Substitutions in a minibinder against the MRCK gamma PH domain

The target is the PH domain of the human serine/threonine-protein kinase MRCK gamma. The site is a surface of strands and loops that presents both nonpolar side chains and exposed backbone.

Target sequence: GTAYEGFLSVPRPSGVRRGWQRVFAALSDSRLLLFDAPDLRLSPPSGALLQVLDLRDPQFSATPVLASDVIHAQSRDLPRIFRVTTSQLAVPPTTCTVLLLAESEGERERWLQVLGELQR

Starting binder, 80 residues: NAEDEGGYGYSPEEFARQYLNQIAQLIKNARGRPELYEEAKRMLREFRRKMKEAKTDEEYDAIVEEFQERMSRVRRELFE

Here is the predicted structure of the unmutated complex.
């Protein structure tokens, strides 16, 4: 498959600091890999591997979000947010959602297009 | 000048659920790798215990740091 990669952000996992955590996202072998990317000067993927999403999951989808989907997000961020839904991250099997913030609305559209093409 | 106050973040309950699901997935993926399988099972037990005992945001942040690192090591062995 064709490799695609770039920077995205995910919600921080703790409550001490609210906000988005920058990641380097790499699409390889029908998997989306998310690496922590705290320092722009380090070569990706030097950070911790935070998530692996298997795009061969029949329940996989990547979609934009509505304000009701992300009630804690700032409204100015909504055009740049998308979500990836899969059953493979859930035990017992249920839907699990990962939120991703792109650097621009255009970058979000590019990710949605690339992910949608691989899903077919 | 509260620069990061308006962002998005997980509550402790959301964080715990997501990490439990991710560790469970690592257990499934590690079944063919006995050392990783046993490490992933230890991670699940320890994560549950630490989350039950944690009281403060600093304790939650320490759990995040520890388990991000541990899960990353297993993920790299399984997927890289």
């Amino acid at each position: 498959g064709t490799a695609y990669e770039g920077f995205l952000s995910v919600p921080r996992p703790s409550g001490v600091r609210r906000g988005w955590q920058r990641v380097f996202a790499a699409l390889s072998d029908s998997r989306l890999l998310l690496f922590d990317a705290p320092d722009l000067r380090l070569s990706p993927p030097s950070g911790a591997l935070l998530q692996v999403l298997d795009l061969r999951d029949p329940q996989f989808s990547a979609t934009p979000v509505l304000a009701s989907d992300v009630i804690h997000a700032q409204s100015r961020d909504l055009p740049r947010i998308f979500r990836v839904t899969t059953s493979q991250l859930a035990v017992p099997p249920t839907t699990c959602t990962v939120l991703l913030l792109a650097e621009s609305e255009g970058e979000r559209e590019r990710w949605l297009q690339v992910l949608g093409e691989l899903q077919r | 000048n509260a620069e990061d106050e308006g962002g998005y973040g997980y509550s402790p309950e959301e964080f715990a659920r997501q990490y439990l699901n991710q560790i469970a997935q690592l257990i499934k993926n590690a079944r063919g790798r006995p050392e990783l399988y046993e490490e992933a099972k230890r991670m699940l037990r320890e994560f549950r215990r630490k989350m039950k005992e944690a009281k403060t945001d600093e304790e939650y942040d320490a759990i995040v740091e520890e388990f991000q690192e541990r899960m990353s090591r297993v993920r790299r062995e399984l997927f890289e």

Every structure and binding effect here is computed rather than measured.

At the start, the binder's loop around Y8 lies by target P11 and W20, its second helix meets the target's Q88–V91 loop, and its fourth helix runs from target V16 past L49 to R31. Each variant is made from, and compared with, the best design so far, called the reference.

Q: Does Y8F with F15L make the binder stick better to the target?

A: No, predicted binding is worse. Binder Y8 originally nestles among target P11, W20, H72, A73 and L99, while F15, in the second helix, rests on target P13. The variant cannot be placed reliably, so contacts do not explain the loss. The start remains the reference.

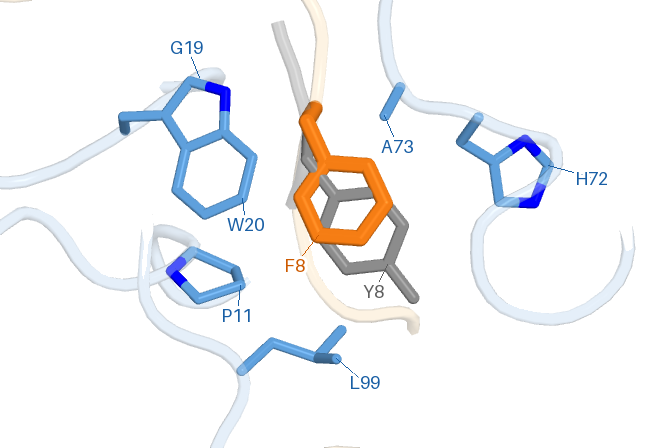
Y8F by target P11, W20 and H72, with the old side chain gray, the new one orange and target residues blue. Throughout, dashed lines are the polar contacts of just the one model drawn; the text follows the consensus of the predictions, so the two can differ.

Q: Is G9D with S72Y likely to hurt the interaction?

A: Yes, it is predicted to hurt it badly. Binder G9 skims target P11, R12 and G19, while S72, in the fourth helix, sits against target A48 and L49 and hydrogen-bonds to the L49 backbone. No dependable complex emerges. Either position may lack room for a larger side chain.

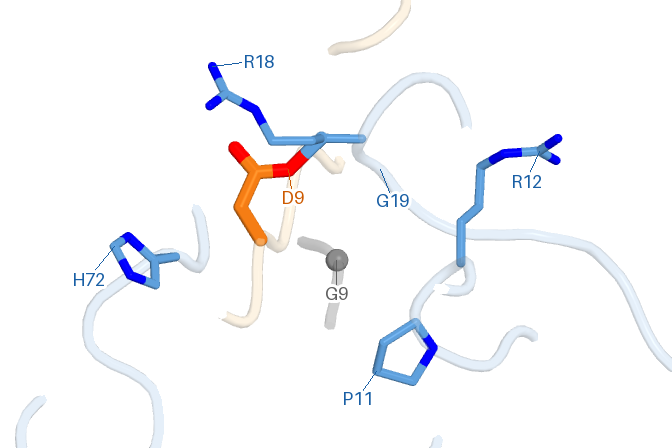
G9D near target P11, R12 and G19.

Q: Will the target be bound less tightly after Q68V and R75F?

A: Yes, far less tightly in the prediction. Both fourth-helix residues originally touch target L50, and R75 hydrogen-bonds to the backbone of target L49 and L50. A phenylalanine side chain cannot make such bonds, a plausible cause, although the variant's placement is uncertain and Q68V may contribute.

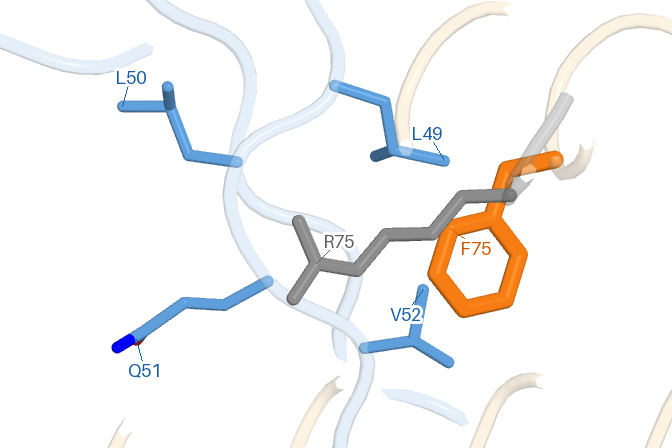
R75F beside target L49, L50, Q51 and V52.

Q: Does E80L improve the binder's hold on the target?

A: Yes, predicted binding improves greatly. Glutamate at the binder's C-terminus only grazes target F35 and L49, whereas leucine settles against both and against P44. Binder R75 also gains target V52, though R76 loses target F35. Covering a nonpolar patch with an uncharged, hydrophobic side chain probably explains the gain. This variant becomes the reference.

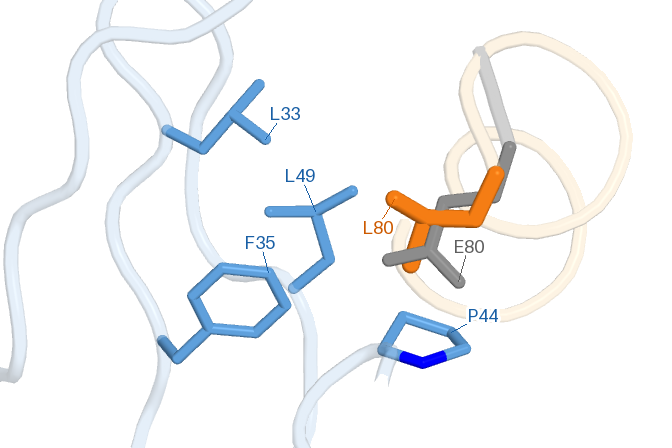
E80L with target L33, F35, P44 and L49.

Q: Would V64F be expected to harm the interaction?

A: Yes, it likely does. Valine in the binder's fourth helix sits against target P13, which the larger phenylalanine hardly reaches. Binder A24 also loses target L89, and a new hydrogen bond from D61 to the target G15 backbone does not compensate. The ring seems to fit poorly in these surroundings.

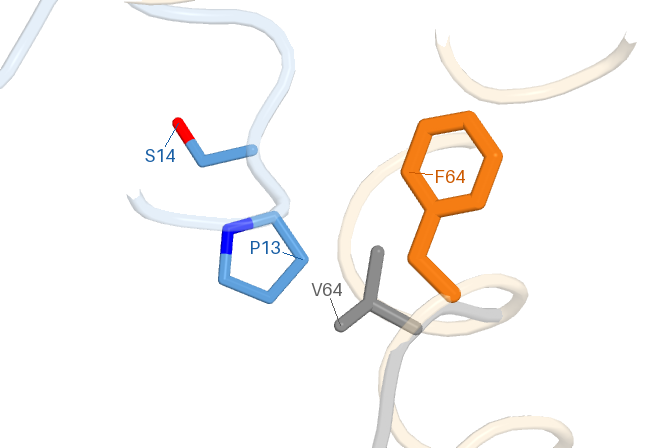
V64F next to target P13 and S14.

Q: Is the target held less tightly after Y10W and Q18H?

A: Yes, modelled binding is far weaker. In the binder's loop, tryptophan trades target P11 for P13, and nearby Y8 loses target W20. In the second helix, histidine gives up glutamine's hydrogen bond to the target T97 backbone. Either disturbance could be responsible.

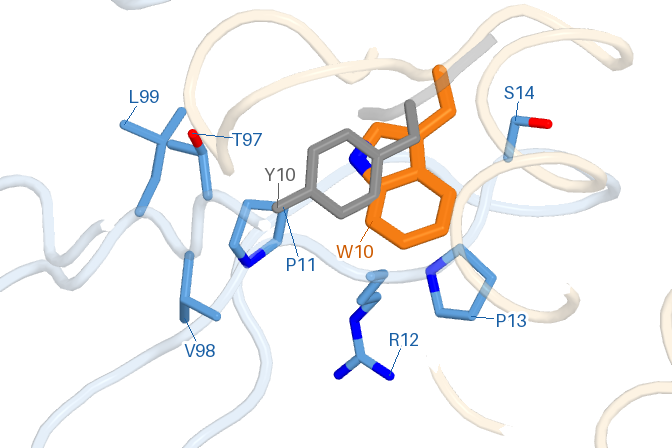
Y10W near target P11, P13 and T97.

Q: Do Y10Q and V64Y make the binder stick better?

A: No, they make computed binding worse. Binder Y64 keeps valine's contact with target P13, but Q10 leaves target P11 and merely brushes S14. Aromatic rings pair well with proline, so losing Y10 may be the cost, though it is not changed alone.

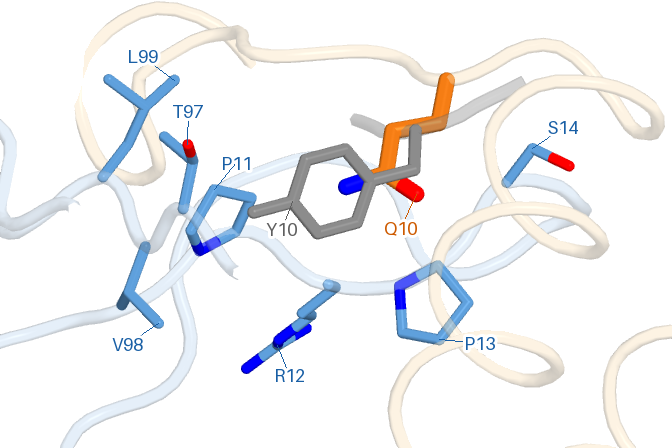
Y10Q beside target P11, P13 and S14.

Q: Is L80Y likely to hurt the interaction?

A: Yes, the prediction is weaker binding. The binder's terminal tyrosine keeps target F35 but loses P44 and L49, and R75 slips from target V52. The patch appears to suit compact, branched leucine better than a long ring with a polar tip. L80 stays.

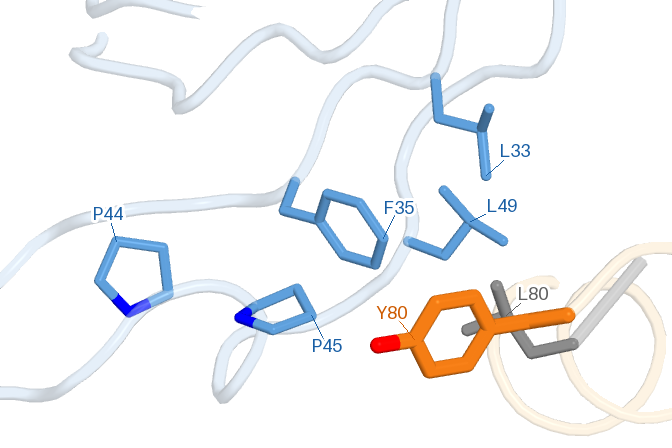
L80Y with target F35, P44 and L49.

Q: Will Y8F alone leave the target less tightly bound?

A: No, it is predicted to be bound about as tightly. Phenylalanine retains target P11, W20, H72 and L99, exchanges V70 for A73, and keeps the backbone hydrogen bond with target G19. The hydroxyl seems dispensable, which points to F15L in the first variant, although the reference differed then. Y8F is not carried forward.

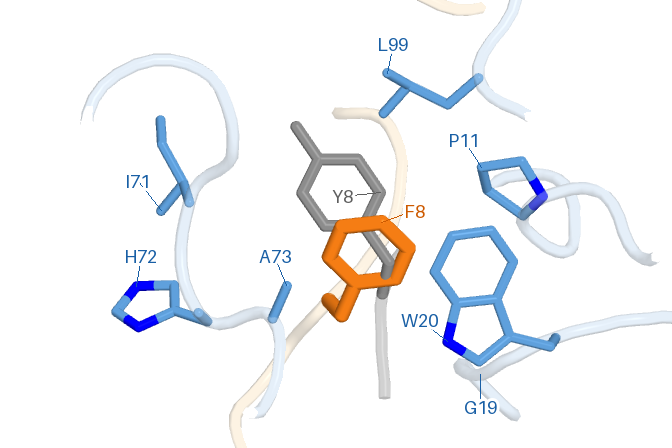
Y8F among target P11, W20, H72 and L99.

Q: Does Y8M with D57E strengthen binding?

A: No, modelled binding worsens. Methionine stays in the pocket but loses target V70 and L99. In the binder's fourth helix, E57 keeps target V16 and loses G15. A flexible chain may fill the pocket less well than a ring, but the two effects cannot be separated.

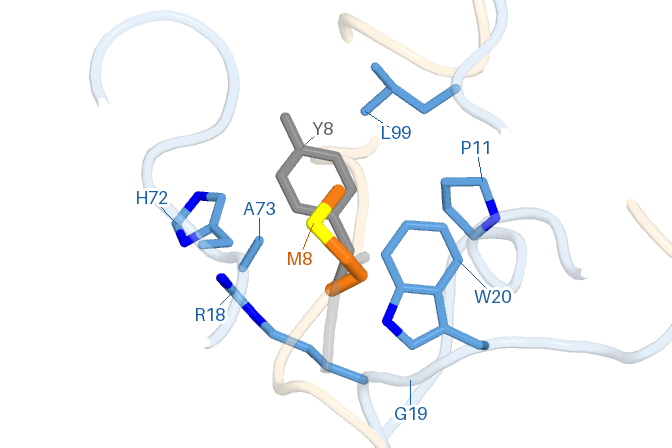
Y8M by target P11, W20, H72 and A73.

Q: Are R75T and F79Y likely to weaken the interaction?

A: Yes, they are expected to. Threonine still touches target L49 but loses arginine's backbone hydrogen bonds and its contacts with target L50, Q51 and V52. Binder Y79 lies against target R31 and V52 just as F79 does, so the shortening at position 75 is the likelier cause.

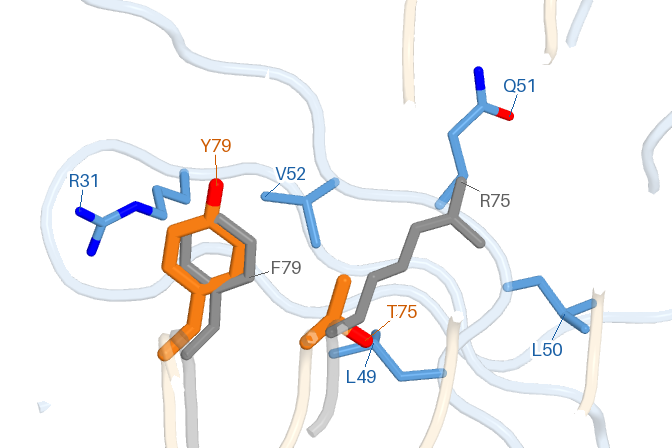
R75T and F79Y with target R31, L49, L50 and V52.

Q: Will the target be bound less tightly after Y8F and R76G?

A: Yes, predicted binding falls sharply. Binder R76, in the fourth helix, hydrogen-bonds to the backbone of target P45 and G47 and leans on L49. Glycine keeps only a faint touch on L49 and may also loosen the helix. Since Y8F alone changes little, R76G probably accounts for the drop.

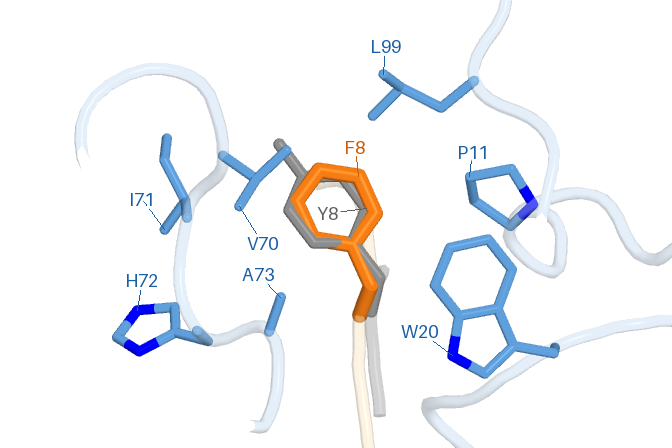
Y8F near target P11, W20, V70 and L99.

Q: Do Y8W and Q68F give the binder a better grip?

A: No, computed binding is far worse. Tryptophan occupies the pocket but loses the backbone hydrogen bond with target G19. Binder F68 presses against target D36, A48 and L50, where glutamine makes little contact, and R75 loses target V52. Extra bulk at either position may shift the binder unfavorably.

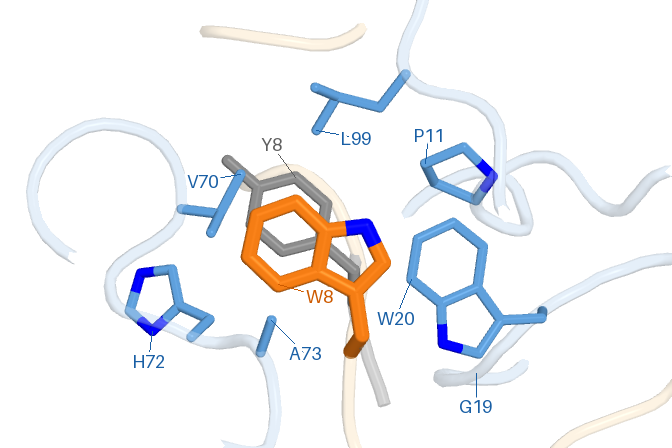
Y8W with target G19, W20, H72 and L99.

Q: Is Y19F with L20Y likely to hurt the interaction?

A: No, the predicted interaction stays about the same. These second-helix residues only graze target P13 and A90, respectively, and neither replacement makes a lasting contact. Both positions seem peripheral, and the reference still carries E80L alone.

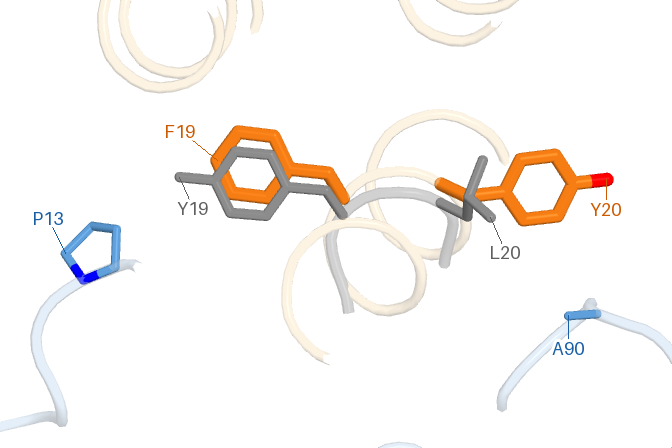
Y19F and L20Y with target P13 and A90.

Q: Will R75T by itself loosen the hold on the target?

A: Yes, greatly, according to the prediction. The arginine that bonds to the backbone of target L49 and L50 is gone, and the binder finds no convincing placement. This isolates R75 as important. The contacts do not explain why the loss is milder alongside F79Y.

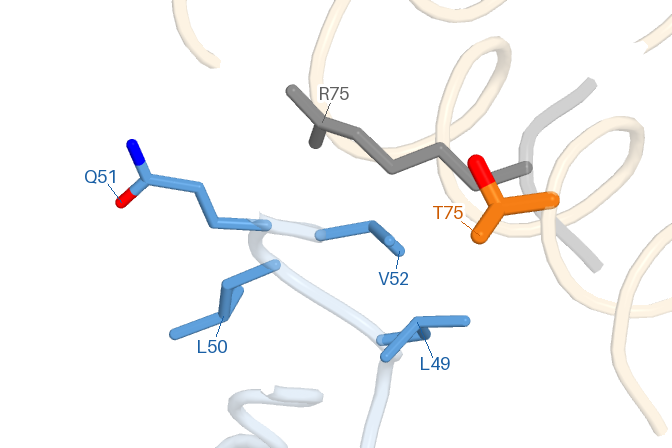
R75T beside target L49, L50, Q51 and V52.

Q: Does D61Y with F79V make the binder stick better?

A: No, modelled binding is much worse. In the fourth helix, D61 touches target G15 and hydrogen-bonds to the V16 backbone, while F79 covers target R31 and V52. With no trustworthy structure for the variant, crowding at 61 and lost coverage at 79 are only possibilities.

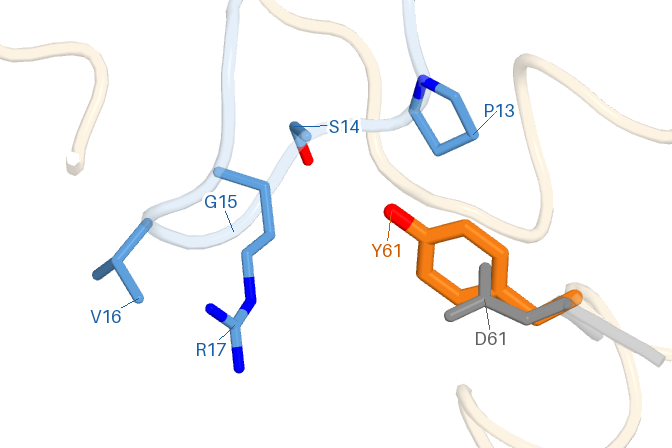
D61Y near target S14, G15 and V16.

Q: Would Y8F with R76Q harm the interaction?

A: Yes, it is predicted to. Binder F8 stays in its pocket, while Q76 hydrogen-bonds to the backbone of target L49 instead of P45 and G47. Binder S72 also loses target A48. Glutamine appears to replace part of arginine's role, consistent with a smaller loss than glycine gives.

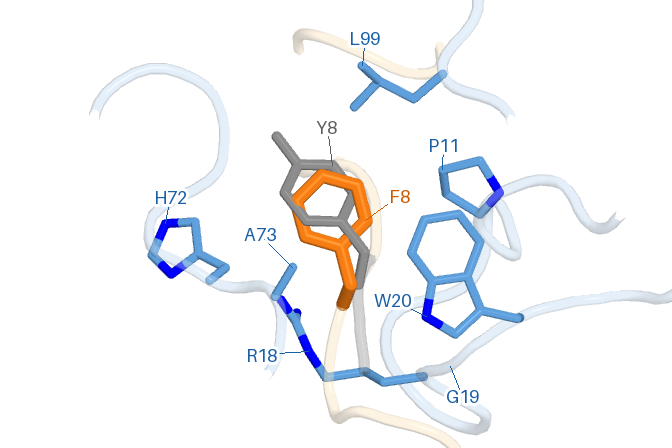
Y8F beside target P11, W20, H72 and A73.

Q: Will the target be bound less tightly after Q25G and K28S?

A: No, more tightly in the prediction. Both second-helix residues originally touch target L89, and Q25 hydrogen-bonds to the target S87 backbone. Those contacts go, but S28 meets target A90 and bonds to the V91 backbone, while binder N21 and N29 gain hydrogen bonds with target Q88. Smaller side chains may let this target loop settle against the helix. Both substitutions join the reference, their separate shares unknown.

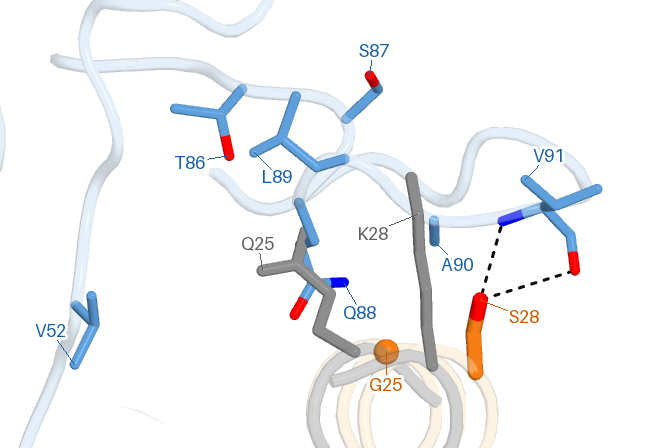
Q25G and K28S along target S87, Q88, L89, A90 and V91.

Q: Do F15S and V64F make the binder stick better?

A: Yes, predicted binding improves. Binder F15 scarcely reaches target P13 in the reference, whereas serine contacts it and hydrogen-bonds to the target S14 backbone. F64 now lies against both P13 and S14. Binder P12 also gains target S14, and binder E14 bonds to target H72. V64F alone was unfavorable in an earlier reference, so removing the ring at 15 may make room for one at 64. Both are kept.

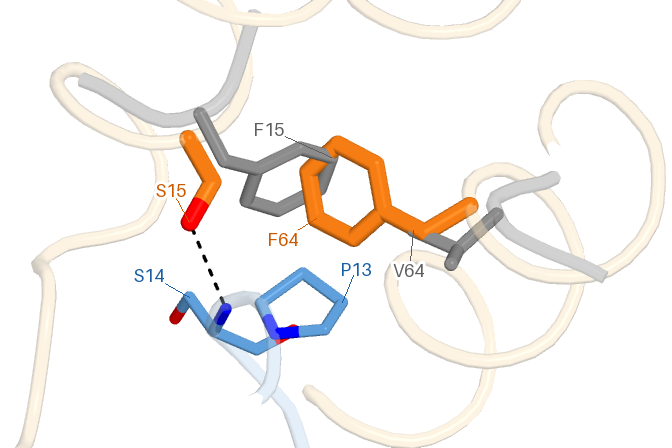
F15S and V64F around target P13 and S14.

The best design overall carries F15S, Q25G, K28S, V64F and E80L. It is predicted to bind far better than the start, and its interface is modelled with confidence.

Final sequence: NAEDEGGYGYSPEESARQYLNQIAGLISNARGRPELYEEAKRMLREFRRKMKEAKTDEEYDAIFEEFQERMSRVRRELFL

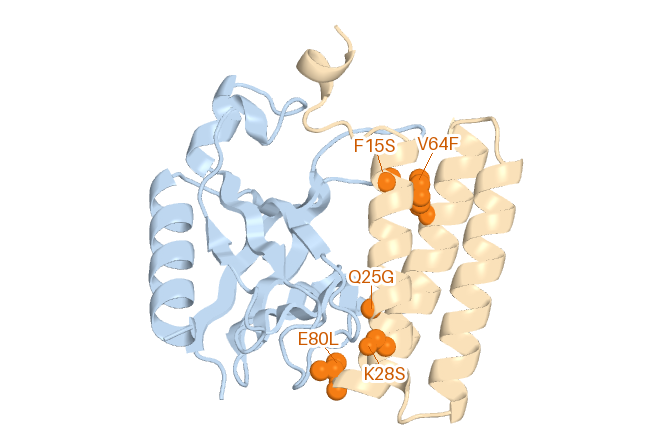
The final complex, with the target pale blue, the binder pale orange and side chains that differ from the start as orange spheres.

Against this target, the predictions favor a binder that covers nonpolar patches and hydrogen-bonds to exposed backbone. They favor leucine at binder position 80 against target F35, P44 and L49, and tyrosine or phenylalanine at 8 in the pocket by target W20. Arginines at 75 and 76 supply the reach and hydrogen-bond donors for the target backbone from P45 to L50. Judged only as pairs, small residues at 25 and 28 suit the target's Q88–V91 loop, and serine at 15 with phenylalanine at 64 suits target P13 and S14.

The changes to avoid, on these predictions, are shortening either arginine, putting glutamate or tyrosine at 80, and adding a ring at 64 while F15 remains. Evidence from paired substitutions, which is less certain, also argues against methionine or tryptophan at 8, and for keeping binder G9 and S72 small and leaving Y10, D61, Q68 and the ring at 79 in place.